# Tuning a helical minibinder against a Roseivirga PepSY-like protein

The residue that stands out at this site is a tryptophan on a β-strand, a side chain that offers both a broad ring and a hydrogen-bond donor. It belongs to the target, a putative beta-lactamase-inhibitor-like, PepSY-like domain-containing protein from Roseivirga.

Target sequence: MEHIKSHAAYKFFERIYRPELMILLYFFYLTACAPSNGNKGKFDEAVETFQRQYPNGEDSEWEEDDKGNLEVNFKLKGDKYRADYDLNGNWIETEKSVKWSDLPPVVQNKIEAEYDKDDITEIEWVDHKTKGKFYDVEFKREGKNMDVEYSFSGEKIME

Starting minibinder, 63 residues: PSNLPPEERARAEERMLTLYLNIYSLYQRQKSPDISDEQFDASDSSIEDYSDEYFILQDLVNQ

Backbone model:
């Protein structure tokens, strides 16, 4: 199967590593201060980490958030996910859109005791590198929408 | 040649990064031995469009 030679990708990468690299090598020889390829390697690392974590991820689309982190929106088996990576390519968190029926009953009961489930605008399952796993539930309110984080046992996660 | 205002330059550079990431990601998927011809061709078309935009932005930033 001869799919290895992407015509478009080959042209793109060949073009960005052409005479500009030769000029940089020339300046390195003369000045010993040629820049490295470090930035390209960092961004490639995020993509490679994503591919290792989610080899079956589909419809991936990358963007940069307001804090400079790298975000990828993708699908697994029809479910919408988002993963975030820092500029060194280290994973930060993954979020999955979920439905009310996906919440554990203990979490559903906790929510219904305090809120109207019809005010829910979004539910996400979250796996965060330091905070662990939890649900993030967004509620519509006058003024501003509000996010409340719940552990899998139904306890609110403060802050 | 034009010098982009700093805010416009920053937006162009951010878009260029996004384009690069999407091109690289699609290229890695094209290497999969299980990719279909349809998926390969769709990815190749997307890479071509993203590449065209990338170099337009690069020219603007470097003017």
């Amino acid at each position: 199967m001869e799919h290895i030679k992407s015509h478009a990708a080959y042209k793109f990468f060949e073009r960005i590593y052409r005479p500009e690299l030769m000029i940089l090598l020339y300046f390195f020889y003369l000045t010993a201060c040629a820049p490295s390829n470090g930035n390209k390697g960092k961004f490639d690392e995020a993509v490679e980490t994503f591919q290792r974590q989610y080899p079956n991820g589909e419809d991936s689309e990358w963007e940069e958030d307001d804090k400079g982190n790298l975000e990828v929106n993708f699908k697994l088996k029809g479910d919408k996910y988002r993963a975030d990576y820092d500029l060194n390519g280290n994973w930060i968190e993954t979020e999955k859109s979920v439905k009310w029926s996906d919440l554990p009953p203990v979490v559903q009961n906790k929510i219904e005791a305090e809120y109207d489930k019809d005010d829910i605008t979004e539910i996400e399952w979250v796996d965060h590198k330091t905070k662990g796993k939890f649900y993030d539930v967004e509620f519509k309110r006058e003024g501003k929408n509000m996010d409340v984080e719940y552990s899998f046992s139904g306890e609110k996660i403060m802050e | 040649p034009s010098n982009l205002p700093p805010e416009e330059r920053a937006r162009a550079e951010e878009r260029m990064l996004t384009l690069y990431l999407n091109i690289y990601s699609l290229y890695q998927r094209q290497k999969s031995p299980d990719i279909s011809d349809e998926q390969f061709d769709a990815s190749d078309s997307s890479i071509e469009d993203y590449s065209d935009e990338y170099f337009i932005l690069q020219d603007l930033v470097n003017q």

All structures and binding changes here are computed, and none is measured. Each candidate is made from, and compared with, the best design so far, which I call the reference.

## The two helices and the connecting loop

Applied together in binder helix 1, T18→K and R29→E are predicted to be detrimental to binding. One adds a positive charge and the other reverses one. Neither the start nor this candidate can be placed reliably on the target, so there are no contacts to explain the loss.

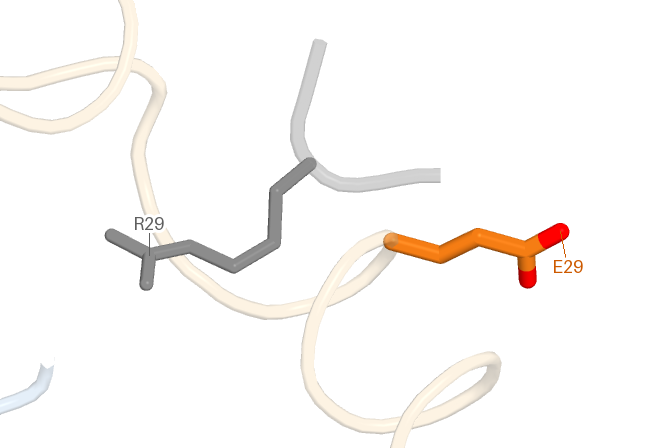
R29→E, with the old binder laid onto the new pose, the old side chain gray and the new one orange; target residues, blue in other close-ups, are too distant to draw. The close-ups each come from a single predicted structure, whose polar contacts are dashed; the text goes by what most predictions agree on, which may be fewer bonds.

The Y24→K candidate is predicted to bind less strongly than the reference. A flexible cation replaces an aromatic ring on helix 1. Losing that packing surface may matter, but the binding mode is uncertain with either residue.

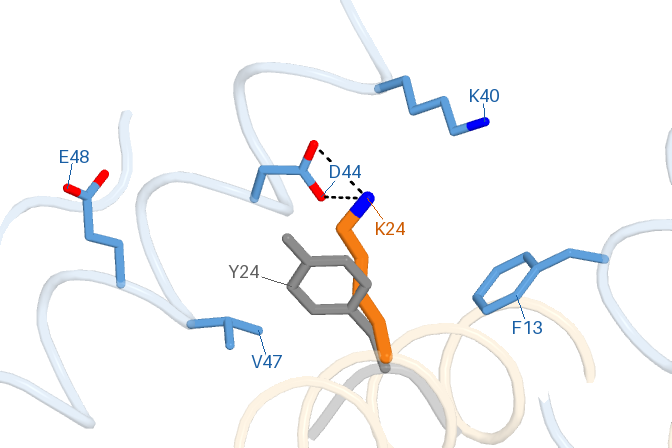
Y24→K with target F13, K40, D44, V47 and E48.

For Y54→F, on binder helix 2, the predicted change in binding is a decrease. Only the hydroxyl goes, and without a dependable pose I can't say whether it has a partner.

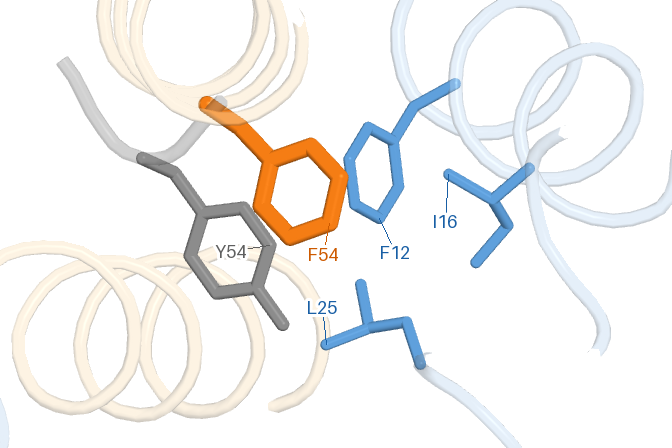
Y54→F with target F12, I16 and L25.

As far as predicted binding goes, I35→Y is detrimental. A larger, aromatic side chain in the binder's loop leaves the docking unresolved, and the cause of the drop is unclear.

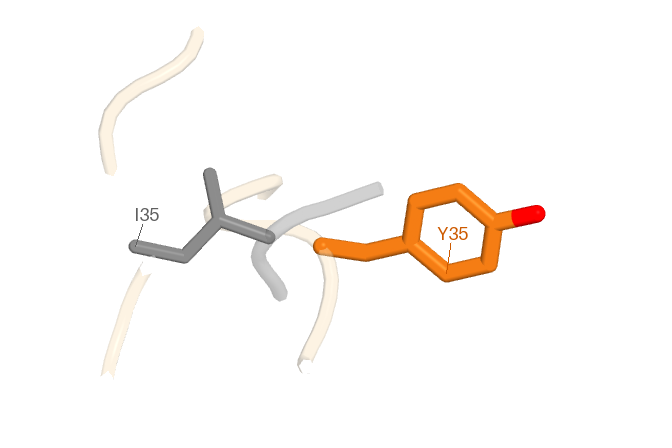
I35→Y, with the old binder overlaid on the new pose and no target residue near enough to show.

Basically, N22→R pushes predicted binding downward. A short neutral amide on helix 1 becomes a long, charged side chain, and again neither complex is trustworthy enough to interpret.

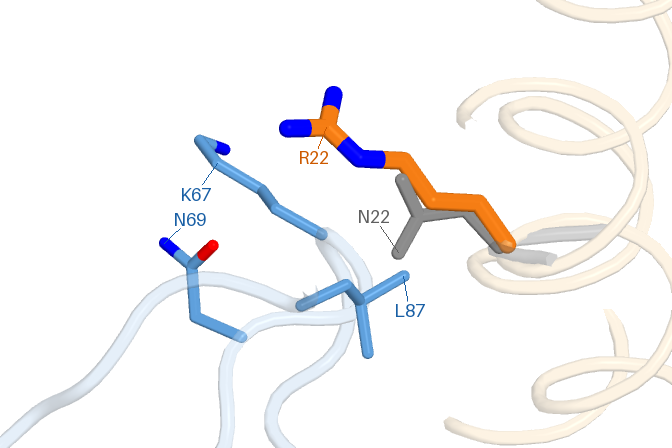
N22→R with target K67, N69 and L87, the old binder overlaid on the new pose.

S25→R is expected to make the binder less potent than the reference. Arginine might be too bulky for this spot on helix 1, though no settled structure backs that guess.

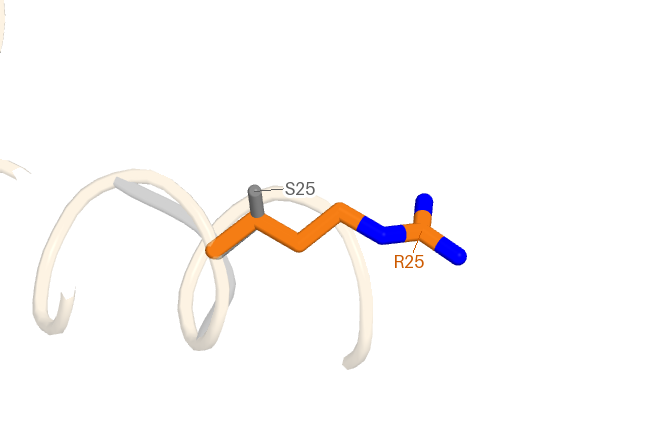
S25→R, with the old binder superimposed on the new pose and no target residue within drawing range.

In this binder, Y20→V is predicted to hurt binding. Helix 1 loses a ring and a hydroxyl, but its placement remains too uncertain to tie the result to either. The starting sequence is still the reference.

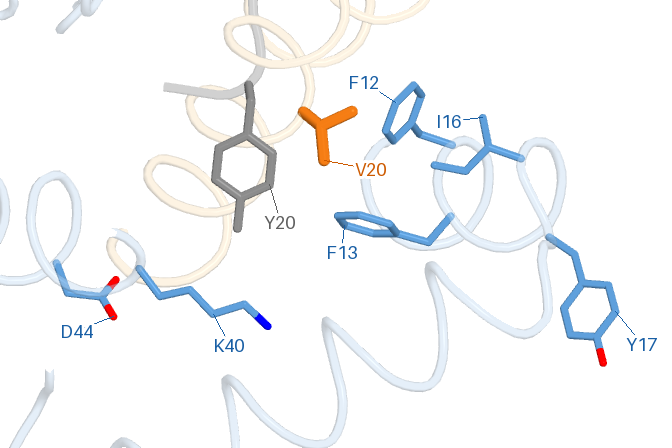
Y20→V with target F12, F13, I16, Y17, K40 and D44.

## Around target W62 and the N-terminal segment

The S25→T candidate is predicted to bind more strongly than the reference. Where the serine version has no reliable pose, this one docks, with binder T25 resting against target F50 and hydrogen-bonding to target W62.

Threonine keeps serine's hydroxyl and adds a methyl group. My reading is that the position suits a compact side chain that can supply both a polar bond and a little nonpolar surface, which also fits the poor result for arginine. T25 is carried forward.

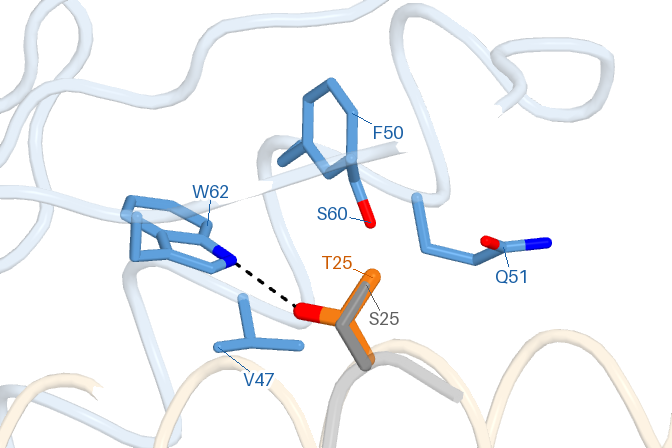
S25→T with target V47, F50, Q51, S60 and W62.

For T25→N with D37→S, the computed change in binding is a decrease. Binder N25 gives up target F50, lying instead against target E61 and W62 and hydrogen-bonding to the W62 backbone. On helix 2, D37 has a hydrogen bond to target H3 in the reference, whereas S37 finds no lasting partner.

The whole binder also shifts. Its L17, Y20 and L21 pick up target N39, F43 and E63, respectively, while its T18 leaves target W62 and E63 and its L21 leaves target V47. Either mutation could be responsible, and neither is kept.

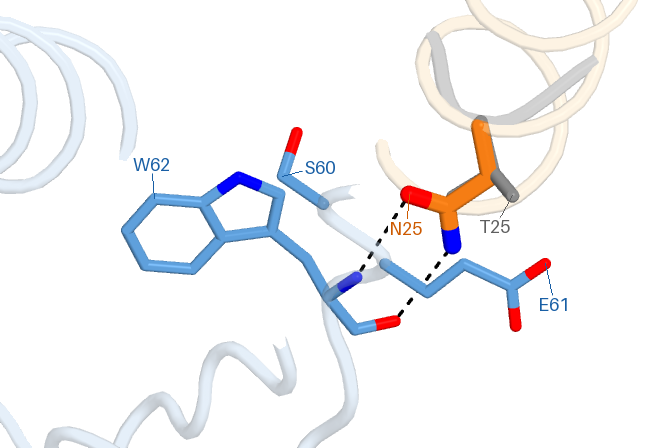
T25→N with target S60, E61 and W62, the old binder overlaid on the new pose.

As far as modelled binding goes, I47→F with N62→M is severely detrimental. Both positions are on binder helix 2. In the reference, I47 sits against target A8 and A9, while binder N62 makes no consistent contact. With both mutations, the complex no longer has a credible pose.

Packing against alanines brings a side chain close to the target's backbone, so a phenyl ring may not fit. That makes I47→F my first suspect, but the pair isn't separated. Both are dropped.

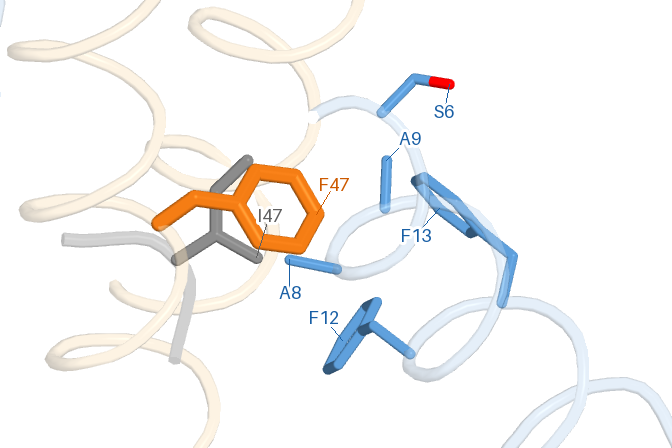
I47→F with target S6, A8, A9, F12 and F13.

Together, E14→K and T18→S push predicted binding upward. On helix 1 of the reference, E14 lies against target E64, putting two negative charges side by side. K14 keeps that packing and forms a salt bridge with target D66. One turn along, binder T18 leans on target W62 and E63, while the smaller S18 hydrogen-bonds to the W62 backbone.

A cation makes sense beside this acidic stretch, and serine may reach the strand's backbone more easily. The credit belongs to the pair, and both enter the reference.

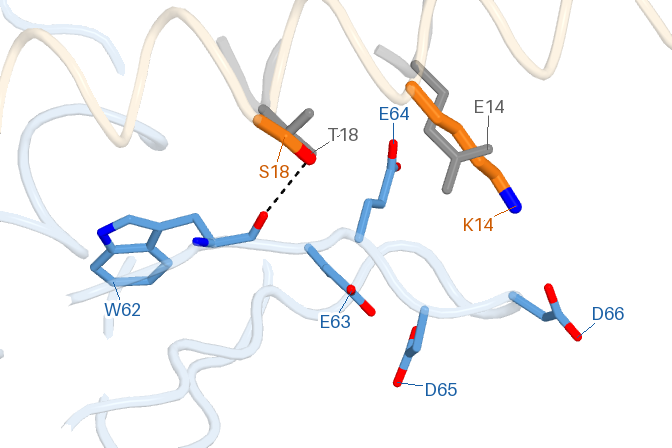
E14→K and T18→S with target W62, E63, E64, D65 and D66.

## The contact face of helix 2

F55→L is expected to leave the binder about as potent as the reference. Binder F55 touches target F12, R15 and I16, but leucine reaches only R15, and binder I23 also loses target F13. The thinner packing has no clear predicted cost, which suggests that a ring is optional here. F55 stays.

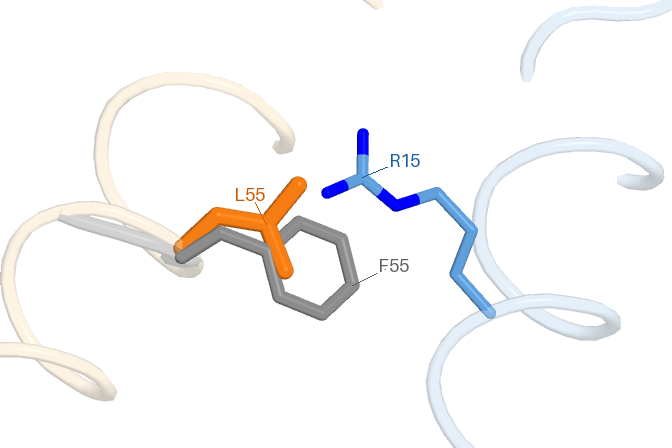
F55→L with target R15, the old binder superimposed on the new pose.

Applied to this binder, S51→F is predicted to be roughly neutral. Binder S51 sits against target F12, whereas F51 meets target Y26 and L30 in a shifted pose. Meanwhile, binder Y20 loses target F12 and F13, and binder I23 loses target F12. The new hydrophobic packing may simply offset what is given up, so look beyond the mutated residue when judging a larger side chain. The reference keeps S51.

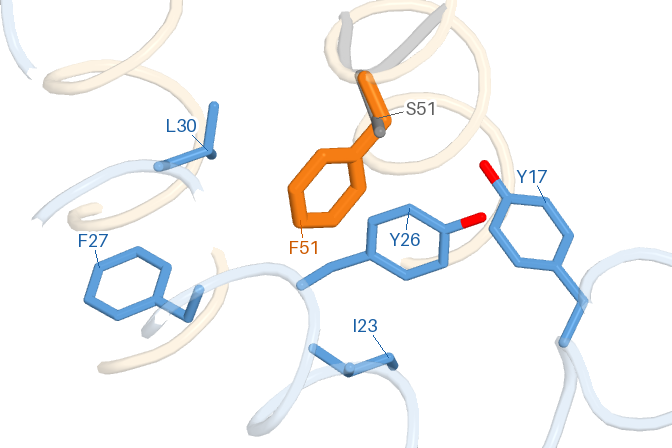
S51→F with target Y17, I23, Y26, F27 and L30, the old binder overlaid on the new pose.

The F40→I candidate is predicted to bind about as strongly as the reference. Binder F40 covers K5 and S6 in a target loop, and isoleucine retains only S6. These polar neighbours probably gain little from an aromatic ring over a smaller hydrophobe. The mutation is not adopted.

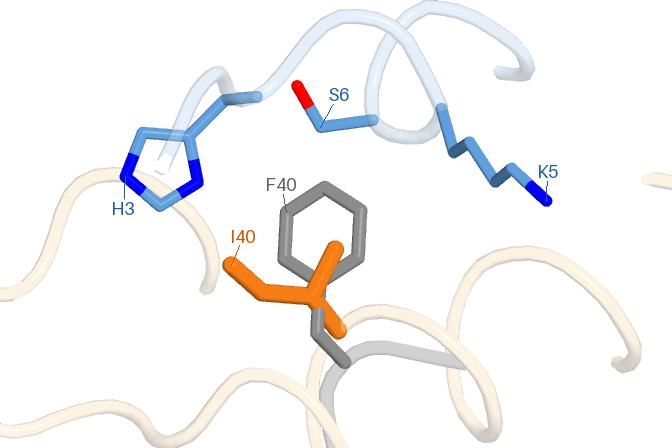
F40→I with target H3, K5 and S6.

## Helix 1 opposite target Q51

For R29→S, the predicted change in binding is essentially none. Binder R29 hydrogen-bonds to target Q51, lies along target Q51 and G57, and bonds to the backbone of target Y54 and G57. Serine keeps just a hydrogen bond to Q51, and binder D44 also loses its packing against target S6.

Arginine's extra bonds may barely repay the cost of ordering a long side chain and stripping away its water. R29 remains in the reference.

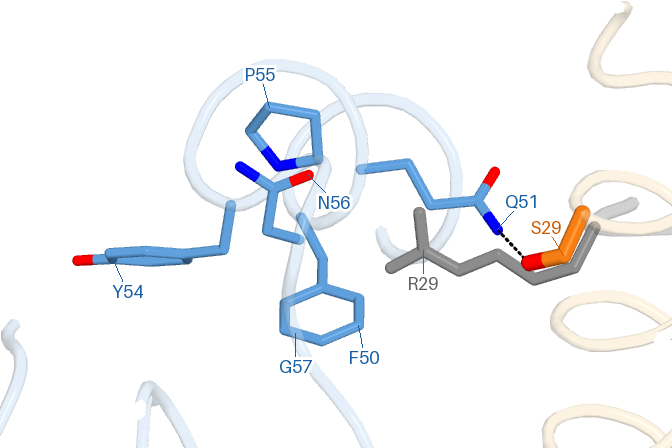
R29→S with target F50, Q51, Y54, P55, N56 and G57.

Q28→L is expected to make the binder far more potent than the reference. Binder Q28 rests on target Q51 alone, while leucine spans target E48 and Q51, about a helical turn apart.

Both partners have polar tips, but their stems are hydrocarbon. Leucine plausibly covers those stems without burying an amide of its own, and it is also a good helix former. The contact change is modest for so large a predicted gain, so it may not be the whole explanation. L28 is kept.

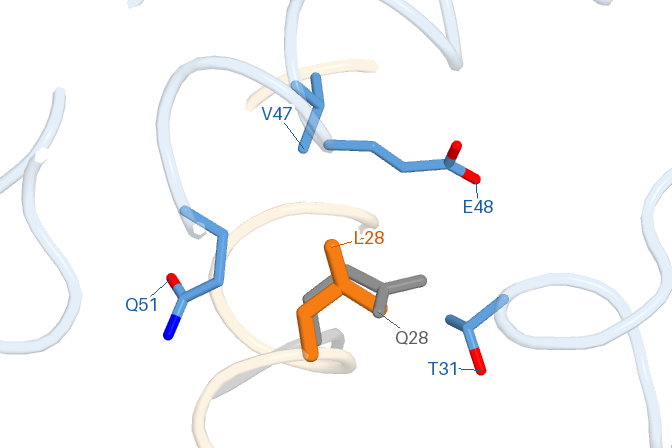
Q28→L with target T31, V47, E48 and Q51.

## The interface as a whole

The best design overall carries E14→K, T18→S, S25→T and Q28→L. It is predicted to bind far better than the start, and its interface is modelled with confidence.

Final sequence: PSNLPPEERARAEKRMLSLYLNIYTLYLRQKSPDISDEQFDASDSSIEDYSDEYFILQDLVNQ

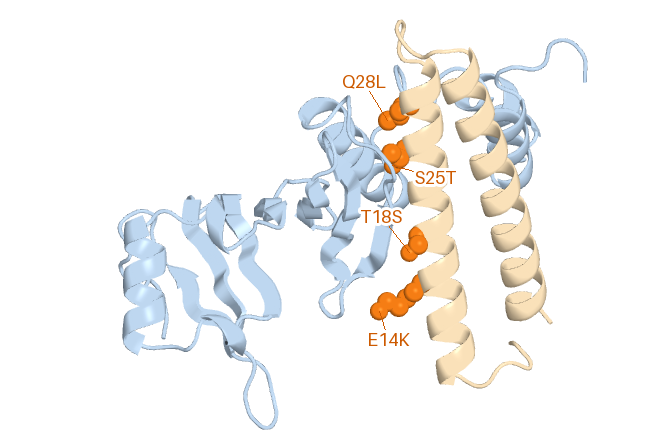
The final complex, with the target pale blue, the binder pale orange and the side chains that differ from the start as orange spheres.

The predictions favor a binder whose helix 1 carries most of the interface. Along the target's acidic strand, they favor a cation at binder position 14 paired with a small hydrogen-bonding residue at 18. Binder N22 adds bonds to target E61 and the W62 backbone. The clearest single-position gains come from threonine at 25, contacting target F50 and W62, and leucine at 28, across target E48 and Q51.

The rest of that face is hydrophobic or aromatic. Binder L17 and L21 share target F43, and binder Y20, I23, Y24 and Y27 gather around target F13. Binder Y20 also hydrogen-bonds to target Y17 and D44, and Y24 to target E48, which argues for tyrosine at both.

Helix 2 contributes a salt bridge from D37 to target K5, packing from I47 onto target A8 and A9, and Y54 against target F12 and I16. The predictions are more forgiving at binder positions 29, 40, 51 and 55, at least for the substitutions tried.

They disfavor Y20→V, N22→R, Y24→K, S25→R, I35→Y, Y54→F and the T18→K/R29→E pair, though all of those are judged without a reliable pose. In the docked binder, they argue against T25→N with D37→S, and most strongly against I47→F with N62→M.